Mutational analysis of a minibinder against a Cohnella acyl carrier protein

The target is an acyl carrier protein from Cohnella, or possibly one domain of it. Its binding site is mostly helical, with some loop, and combines nonpolar side chains with many acidic ones. The binder is a 94-residue helical miniprotein. Every structure and binding outcome described here is computed, not measured.

Target sequence: MTHSDRNEIMKRLKAKIAELVDSPELAERLDVHGSIQEAGVDSILTINLLVYIEEAFDVTFCDEELDIDHFATVSQIADCIAGKKAVGAR

Starting binder sequence: SEEKYRRLFRVIRRIGFFILADERMLEKFRKKLEDDEVFERVLDVLERFAEASEDESGISEEELEEAADLLIKVFEGFDKSARGLAALLRRVRQ

A model of the two together, with the target as the first chain:
Amino acid sequence: MTHSDRNEIMKRLKAKIAELVDSPELAERLDVHGSIQEAGVDSILTINLLVYIEEAFDVTFCDEELDIDHFATVSQIADCIAGKKAVGAR
Amino acid sequence: SEEKYRRLFRVIRRIGFFILADERMLEKFRKKLEDDEVFERVLDVLERFAEASEDESGISEEELEEAADLLIKVFEGFDKSARGLAALLRRVRQ
């Protein structure tokens, strides 16, 4: 997994989160290590984000991953997506 | 059509996992709905889907459609974020 791939995933995540919380400036300004809950992503918006991720990146979250703690930061989520894509690509 | 129902099951199940674990959100639903019977139906649906096996859920296509109808109705009346979930459910059903 290259830095370019991870950076592209994070860029797409920031854009989607900015859309979900209706704050367009977050597409550029969202701290990838900051809490997305503090940025306005509640449990309802987390569900929308999760479904977007599964469709956009063709990945699947298992039951053990279906909790708010697994969706804490853009960086954490991007690492999860990258790991899932690497397994699926084999 | 089978793919549609598989996707619908998964979305409702995920709604259950996140909302049932969020006590503050559950209390907001209870207060907003003002109808204890509707609130209990929502809980029953979410609990059933969260507890169901993805391989052999025991949930018929008719039950899936009924669950989606209930959740869409409830979410459209709740707030802006929940209306997004209603739209998602409608999109998956198409």
């Amino acid at each position: 997994m290259t830095h370019s791939d991870r950076n592209e995933i994070m860029k797409r995540l920031k854009a989607k989160i900015a859309e979900l919380v209706d704050s367009p400036e977050l597409a550029e300004r969202l701290d990838v290590h900051g809490s997305i809950q503090e940025a306005g992503v509640d449990s309802i918006l987390t569900i929308n984000l999760l479904v977007y991720i599964e469709e956009a990146f063709d990945v699947t979250f298992c039951d053990e991953e279906l909790d708010i703690d697994h969706f804490a930061t853009v960086s954490q989520i991007a690492d999860c997506i990258a790991g899932k894509k690497a397994v699926g690509a084999r | 059509s089978e793919e549609k129902y598989r996707r619908l099951f998964r979305v409702i199940r995920r709604i259950g996992f996140f909302i049932l674990a969020d006590e503050r959100m559950l209390e907001k639903f209870r207060k907003k709905l003002e109808d204890d019977e509707v609130f209990e139906r929502v809980l029953d649906v979410l609990e059933r889907f969260a507890e169901a096996s993805e391989d052999e859920s025991g949930i018929s296509e008719e039950e899936l459609e009924e669950a989606a109808d209930l959740l869409i109705k409830v979410f459209e009346g709740f707030d802006k974020s929940a209306r997004g979930l209603a739209a998602l459910l409608r999109r998956v059903r198409q």

Mutations are always in the binder. Each trial is made from, and compared with, the working design, meaning the best so far.

Trial 1. Leu85 to Thr gives a poorer predicted binder. In helix 5, the leucine packs against target Ile44 and Ile47, whereas threonine gives up both contacts and hydrogen-bonds to target Asn48. A short, polar side chain seems ill suited to this nonpolar surface.

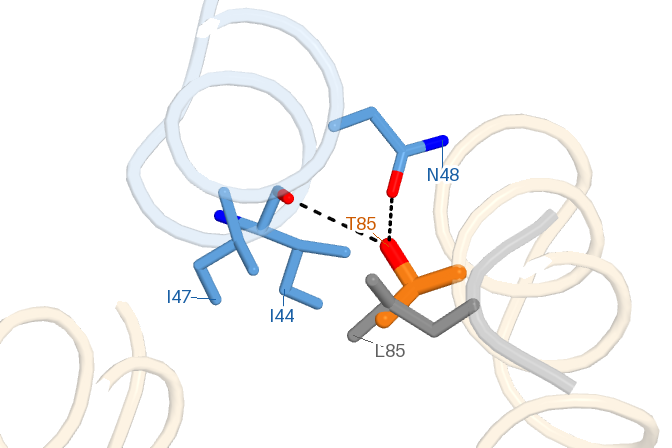
Leu85 to Thr, with the old side chain in gray, the new one in orange and target Ile44, Ile47 and Asn48 in blue. Dashes in these pictures mark polar contacts in a single prediction; a bond that most other predictions lack is treated as absent in the text.

Trial 2. Arg13 to Asn, Phe17 to Tyr, Asp22 to Tyr and Leu85 to His are together strongly disfavored by the calculation. The original residues supply a salt bridge to target Asp63, packing on target Asp63 and Leu66, a hydrogen bond to target Ser43 and packing on the two isoleucines, respectively. The variant cannot be placed reliably, and no single mutation can be blamed.

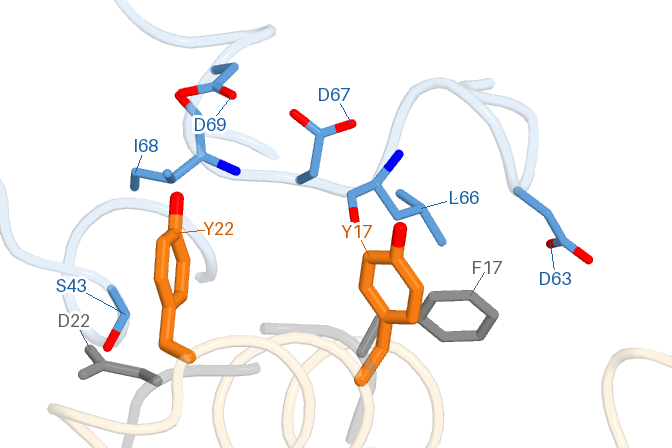
Asp22 to Tyr and Phe17 to Tyr, overlaid on the earlier pose near target Ser43, Asp63 and Leu66.

Trial 3. Ile19 to Glu is predicted to be highly deleterious. This helix 1 isoleucine only grazes target Ile47. Glutamate hydrogen-bonds to target Ser43 and the Ile44 backbone, while binder Ser81 loses its packing on Ile44. The new bonds probably cannot repay the cost of holding a charge beside nonpolar residues.

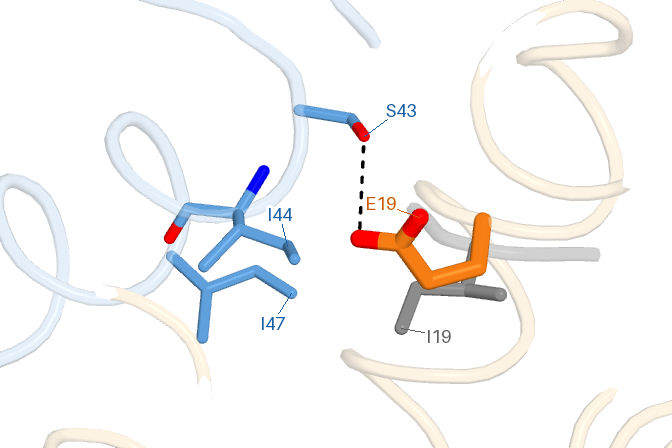
Ile19 to Glu beside target Ser43, Ile44 and Ile47.

Trial 4. Asp22 to Thr, Phe78 to Val, Lys80 to Ala and Gly84 to Met are jointly expected to hurt considerably. The first three remove the hydrogen bond to target Ser43, packing on target Ile44 and a salt bridge to target Asp22. Met84 merely brushes target Leu20, Leu45 and Asn48. The accumulated losses plausibly outweigh a new salt bridge between binder Arg91 and target Glu55.

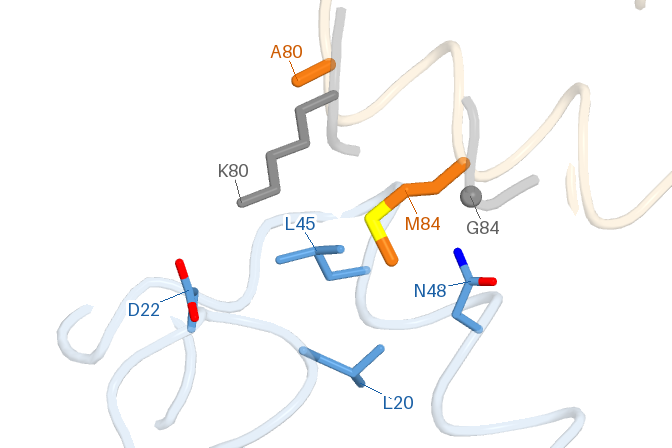
Gly84 to Met and Lys80 to Ala near target Leu20, Asp22, Leu45 and Asn48.

Trial 5. Arg13 to Lys, Ile15 to Ala, Phe18 to Ile and Asp79 to Gly yield a much poorer predicted binder. Lys13 keeps the bridge to target Asp63, and position 79 has no stable contact either way, but Ala15 hardly reaches target Ile47. Phe18, in helix 1, spans target Thr46, Ile47, Leu50, Leu66, Asp67 and Phe71, whereas Ile18 meets only Ser43 and Ile47. Reduced packing is a likely cause.

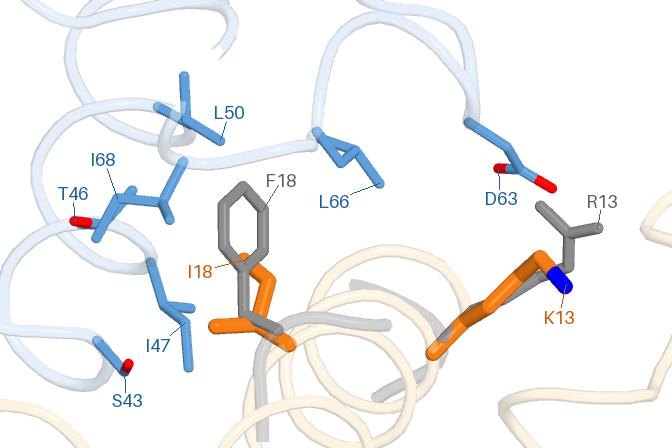
Phe18 to Ile and Arg13 to Lys near target Ile47, Leu50, Asp63 and Leu66.

Trial 6. Arg14 to Tyr is favored by the calculation and enters the working design. In helix 1, the arginine packs on target Leu50 and Leu66, forms a salt bridge with Glu54 and hydrogen-bonds to the Phe61 backbone. Tyrosine keeps both leucine contacts, adds packing on target Val51 and Glu54, and replaces those polar links with a hydrogen bond to Glu54. A ring bearing a hydroxyl appears well matched to a nonpolar patch with an acidic edge. Binder Arg10 and Arg91 also gain contacts with target Thr60 and Glu55, respectively.

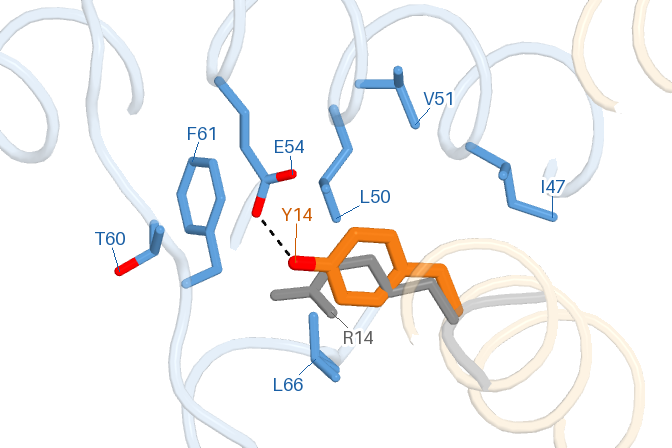
Arg14 to Tyr among target Leu50, Val51, Glu54, Phe61 and Leu66.

Trial 7. Phe18 to Ile, now alone, is predicted to be deleterious. The ring's broad footprint, which here includes target Ile68, again shrinks to Ser43 and Ile47, although binder Val11 and Tyr14 gain contacts. This isolated change suggests that a smaller, branched side chain cannot cover the surface as the ring does.

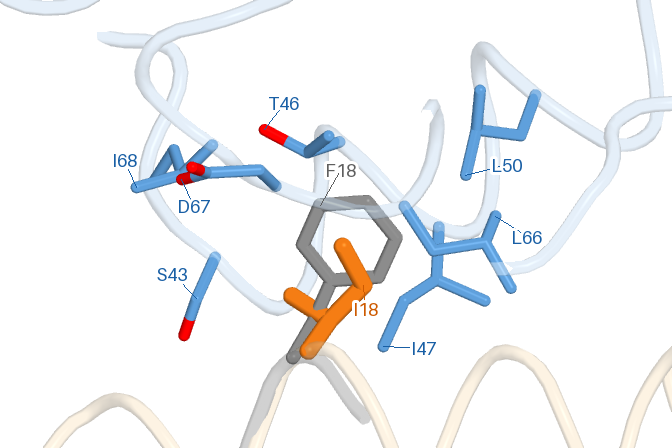
Phe18 to Ile near target Ser43, Thr46, Ile47, Leu50 and Leu66.

Trial 8. The calculation heavily disfavors Arg13 to Leu, Phe17 to Pro, Phe18 to Gln and Arg91 to Glu in combination. No dependable pose emerges. The set removes two aromatic rings and the charges that pair with target Asp63 and Glu55, and proline may also distort helix 1.

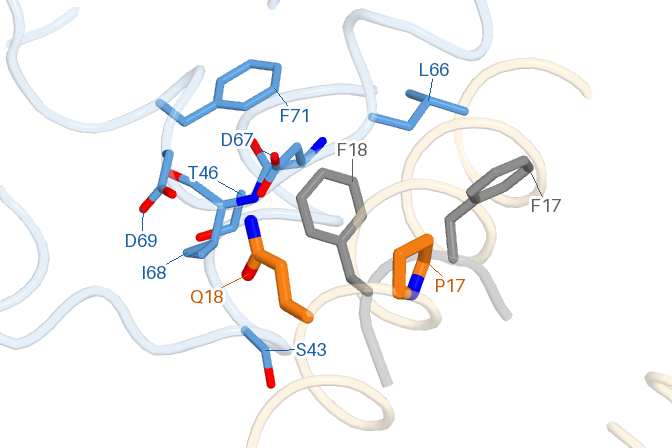
Phe18 to Gln and Phe17 to Pro, overlaid on the earlier pose near target Thr46, Leu66 and Phe71.

Trial 9. Met25 to Leu, Ser81 to Ala, Ala82 to Ser and Leu88 to Met are together predicted to be neutral and are not retained. Position 25 still packs on target Ile44, 81 on Ile44 and Leu45, and 88 on Val51, while 82 still grazes Ile44. These conservative exchanges evidently cover much the same surface.

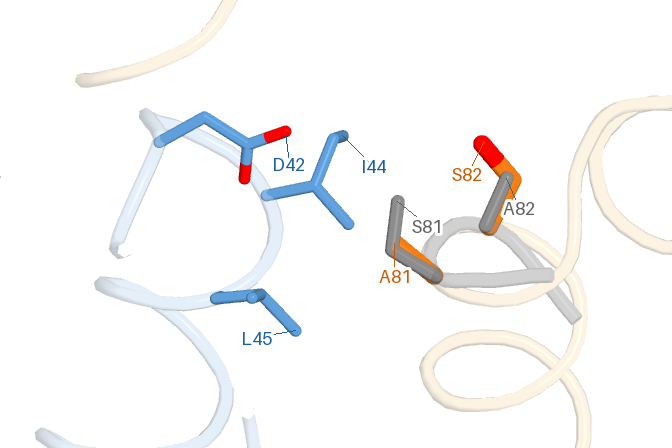
Ser81 to Ala and Ala82 to Ser beside target Asp42, Ile44 and Leu45.

Trial 10. Phe78 to Val is expected to make little difference, and the working design stands. In the current model this helix 4 position has no persistent target contact with either side chain, which probably explains the tolerance. Binder Ser81 loses its packing on target Leu45.

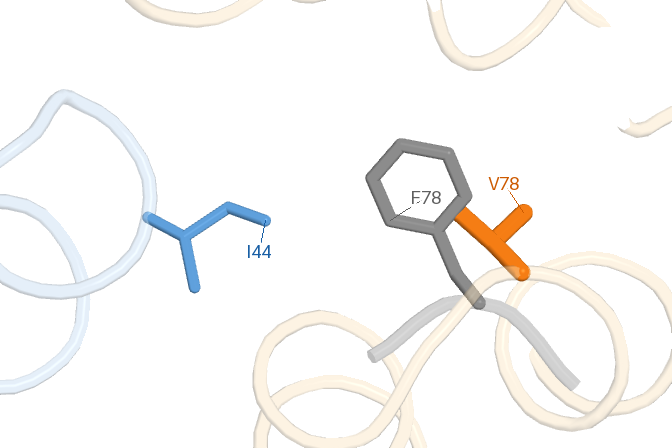
Phe78 to Val near target Ile44.

Trial 11. Tyr14 to Gln, Phe18 to Met, Asp22 to Ser and Ala82 to Val produce a far poorer predicted binder. Its placement is uncertain, so new contacts cannot be assigned. Removing both rings that lie on target Leu50 and Leu66 may be responsible, but the four effects are inseparable.

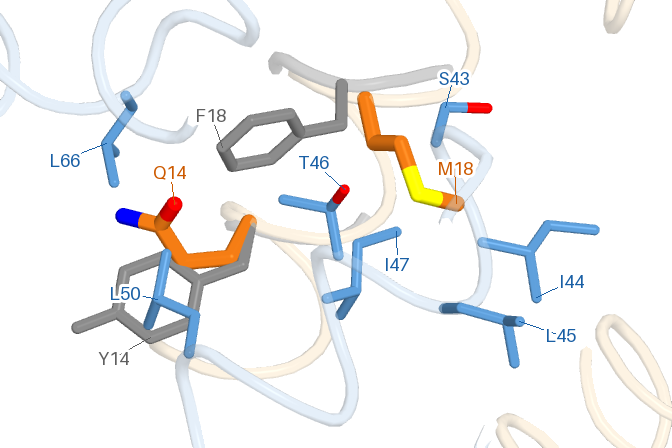
Phe18 to Met and Tyr14 to Gln, overlaid on the earlier pose near target Ile47, Leu50 and Leu66.

Trial 12. Arg7 to Tyr, Ile15 to Leu, Phe18 to Trp and Leu88 to Tyr are collectively predicted to be very deleterious. Tyr7 loses the salt bridge to target Glu55, though Tyr88 adds packing and a hydrogen bond there. Leu15 and Trp18 reach the same target residues as their predecessors. The contacts do not readily explain so large a decline.

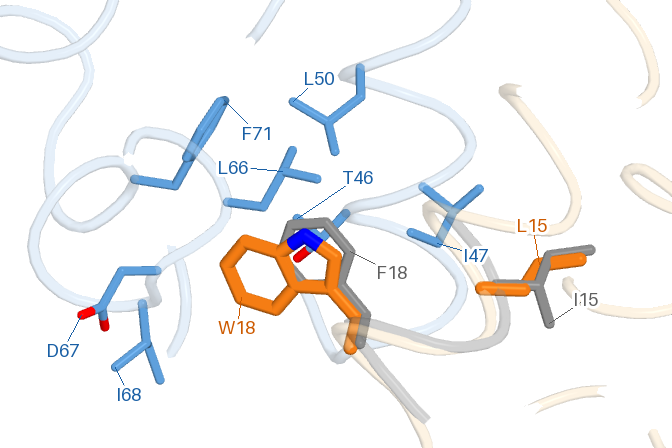
Phe18 to Trp and Ile15 to Leu near target Ile47, Leu50, Leu66 and Phe71.

Trial 13. Tyr14 to Phe, Phe17 to Val, Asp22 to Gln and Leu88 to Tyr are expected to hurt greatly as a set. Phe14 lacks the hydrogen bond to target Glu54 and the packing on Val51, and Val17 keeps target Leu66 but loses Asp63. Gln22 adds a bond to the target Ser43 backbone, and Tyr88 again reaches Glu55. The helix 1 losses may dominate, although none is isolated.

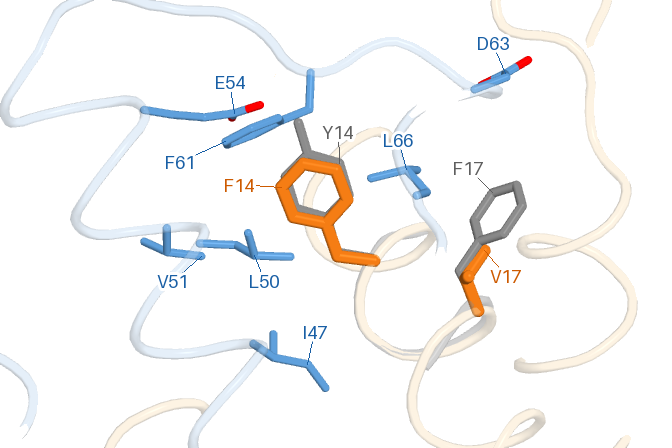
Tyr14 to Phe and Phe17 to Val near target Val51, Glu54, Asp63 and Leu66.

Trial 14. Leu85 to Val has a neutral predicted effect and is not kept. Valine makes only glancing contact with target Ile44, Ile47 and Asn48, while binder Phe29 gains packing on Ile44. Threonine, similar in shape, was disfavored in the starting design, suggesting that its hydroxyl mattered more than its size.

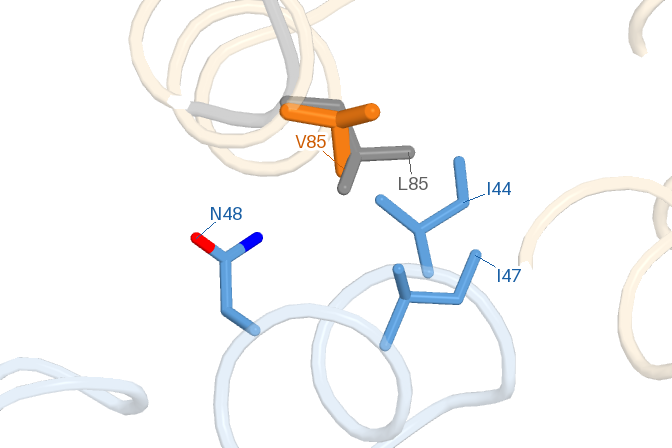
Leu85 to Val beside target Ile44, Ile47 and Asn48.

Trial 15. Leu85 to Lys is sharply disfavored by the calculation. Lysine still packs on target Ile44 and Ile47 but finds no salt bridge. The likely penalty is an unpaired charge against a nonpolar surface, despite the target's overall acidity.

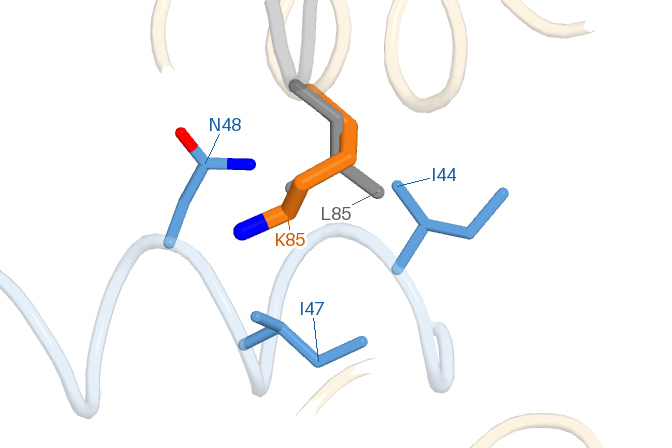
Leu85 to Lys beside target Ile44, Ile47 and Asn48.

Trial 16. Phe17 to Ile, Ala82 to Gly, Leu85 to Gln and Val92 to Ile are predicted to be neutral overall, leaving the working design unchanged. Ile17 keeps target Leu66 but not Asp63, position 82 still grazes Ile44, and position 92 makes no lasting contact. Gln85 loses target Ile47 but packs on Ile44 and hydrogen-bonds to Asn48. A longer, uncharged polar residue thus seems tolerable here, at least in this combination.

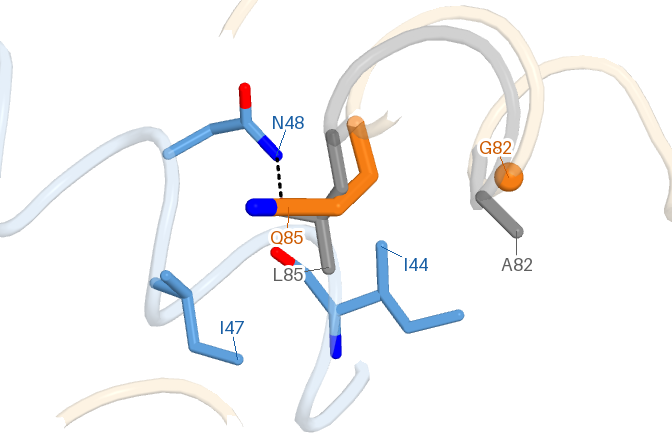
Leu85 to Gln and Ala82 to Gly near target Ile44, Ile47 and Asn48.

Trial 17. Arg7 to Lys, Ile19 to Leu, Gly84 to Lys and Leu85 to Met give a better predicted binder, which becomes the working design. Lys7 preserves the bridge to target Glu55 and Met85 the packing on Ile44 and Ile47, while Leu19 trades packing on Ile47 for a light touch on Ile44. Gly84, in helix 5, scarcely meets target Asn48. Lys84 packs on target Leu20 and Leu45, forms a salt bridge with target Asp22 and hydrogen-bonds through its backbone to Asn48. Binder Met25 and Ser81 also gain contacts with target Asp42. Lys84, with its chain packed and its charge paired, is a plausible contributor but is not tested alone.

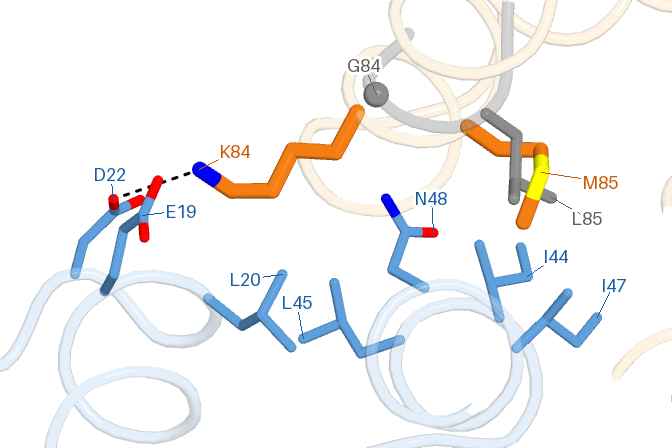
Gly84 to Lys and Leu85 to Met near target Leu20, Asp22, Ile44, Leu45, Ile47 and Asn48.

The best design overall carries Arg14 to Tyr and the four mutations of trial 17. It is a better predicted binder than the starting design, and its interface is modelled with confidence.

Final binder sequence: SEEKYRKLFRVIRYIGFFLLADERMLEKFRKKLEDDEVFERVLDVLERFAEASEDESGISEEELEEAADLLIKVFEGFDKSARKMAALLRRVRQ

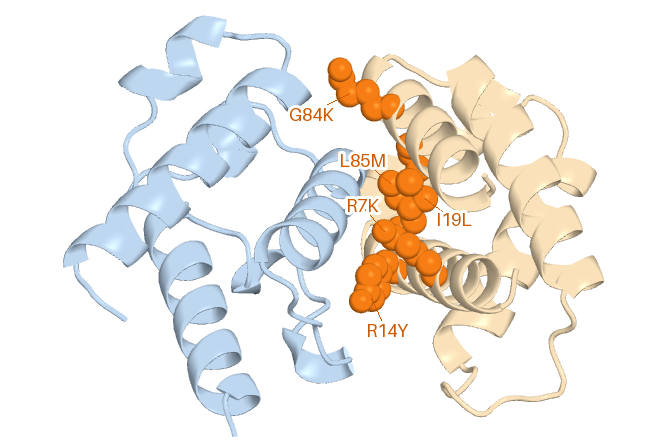
The final complex, with the target in pale blue, the binder in pale orange and side chains that differ from the start as orange spheres.

For this target, the predictions favor an aromatic core on binder helix 1: phenylalanine at 18, spanning the surface from target Thr46 to Phe71, and tyrosine at 14, covering target Leu50, Val51 and Leu66 while bonding to Glu54. Nonpolar residues at binder positions 15, 17, 25, 85 and 88 extend the packing, and binder Asp22 bonds to target Ser43. The favored design places basic residues at 7, 10, 13, 84 and 91, each paired with a target carboxylate, although their individual contributions are untested. The predictions argue against shrinking Phe18 to isoleucine, placing threonine at 85, or introducing charge beside target Ile44 and Ile47, as with glutamate at 19 or lysine at 85.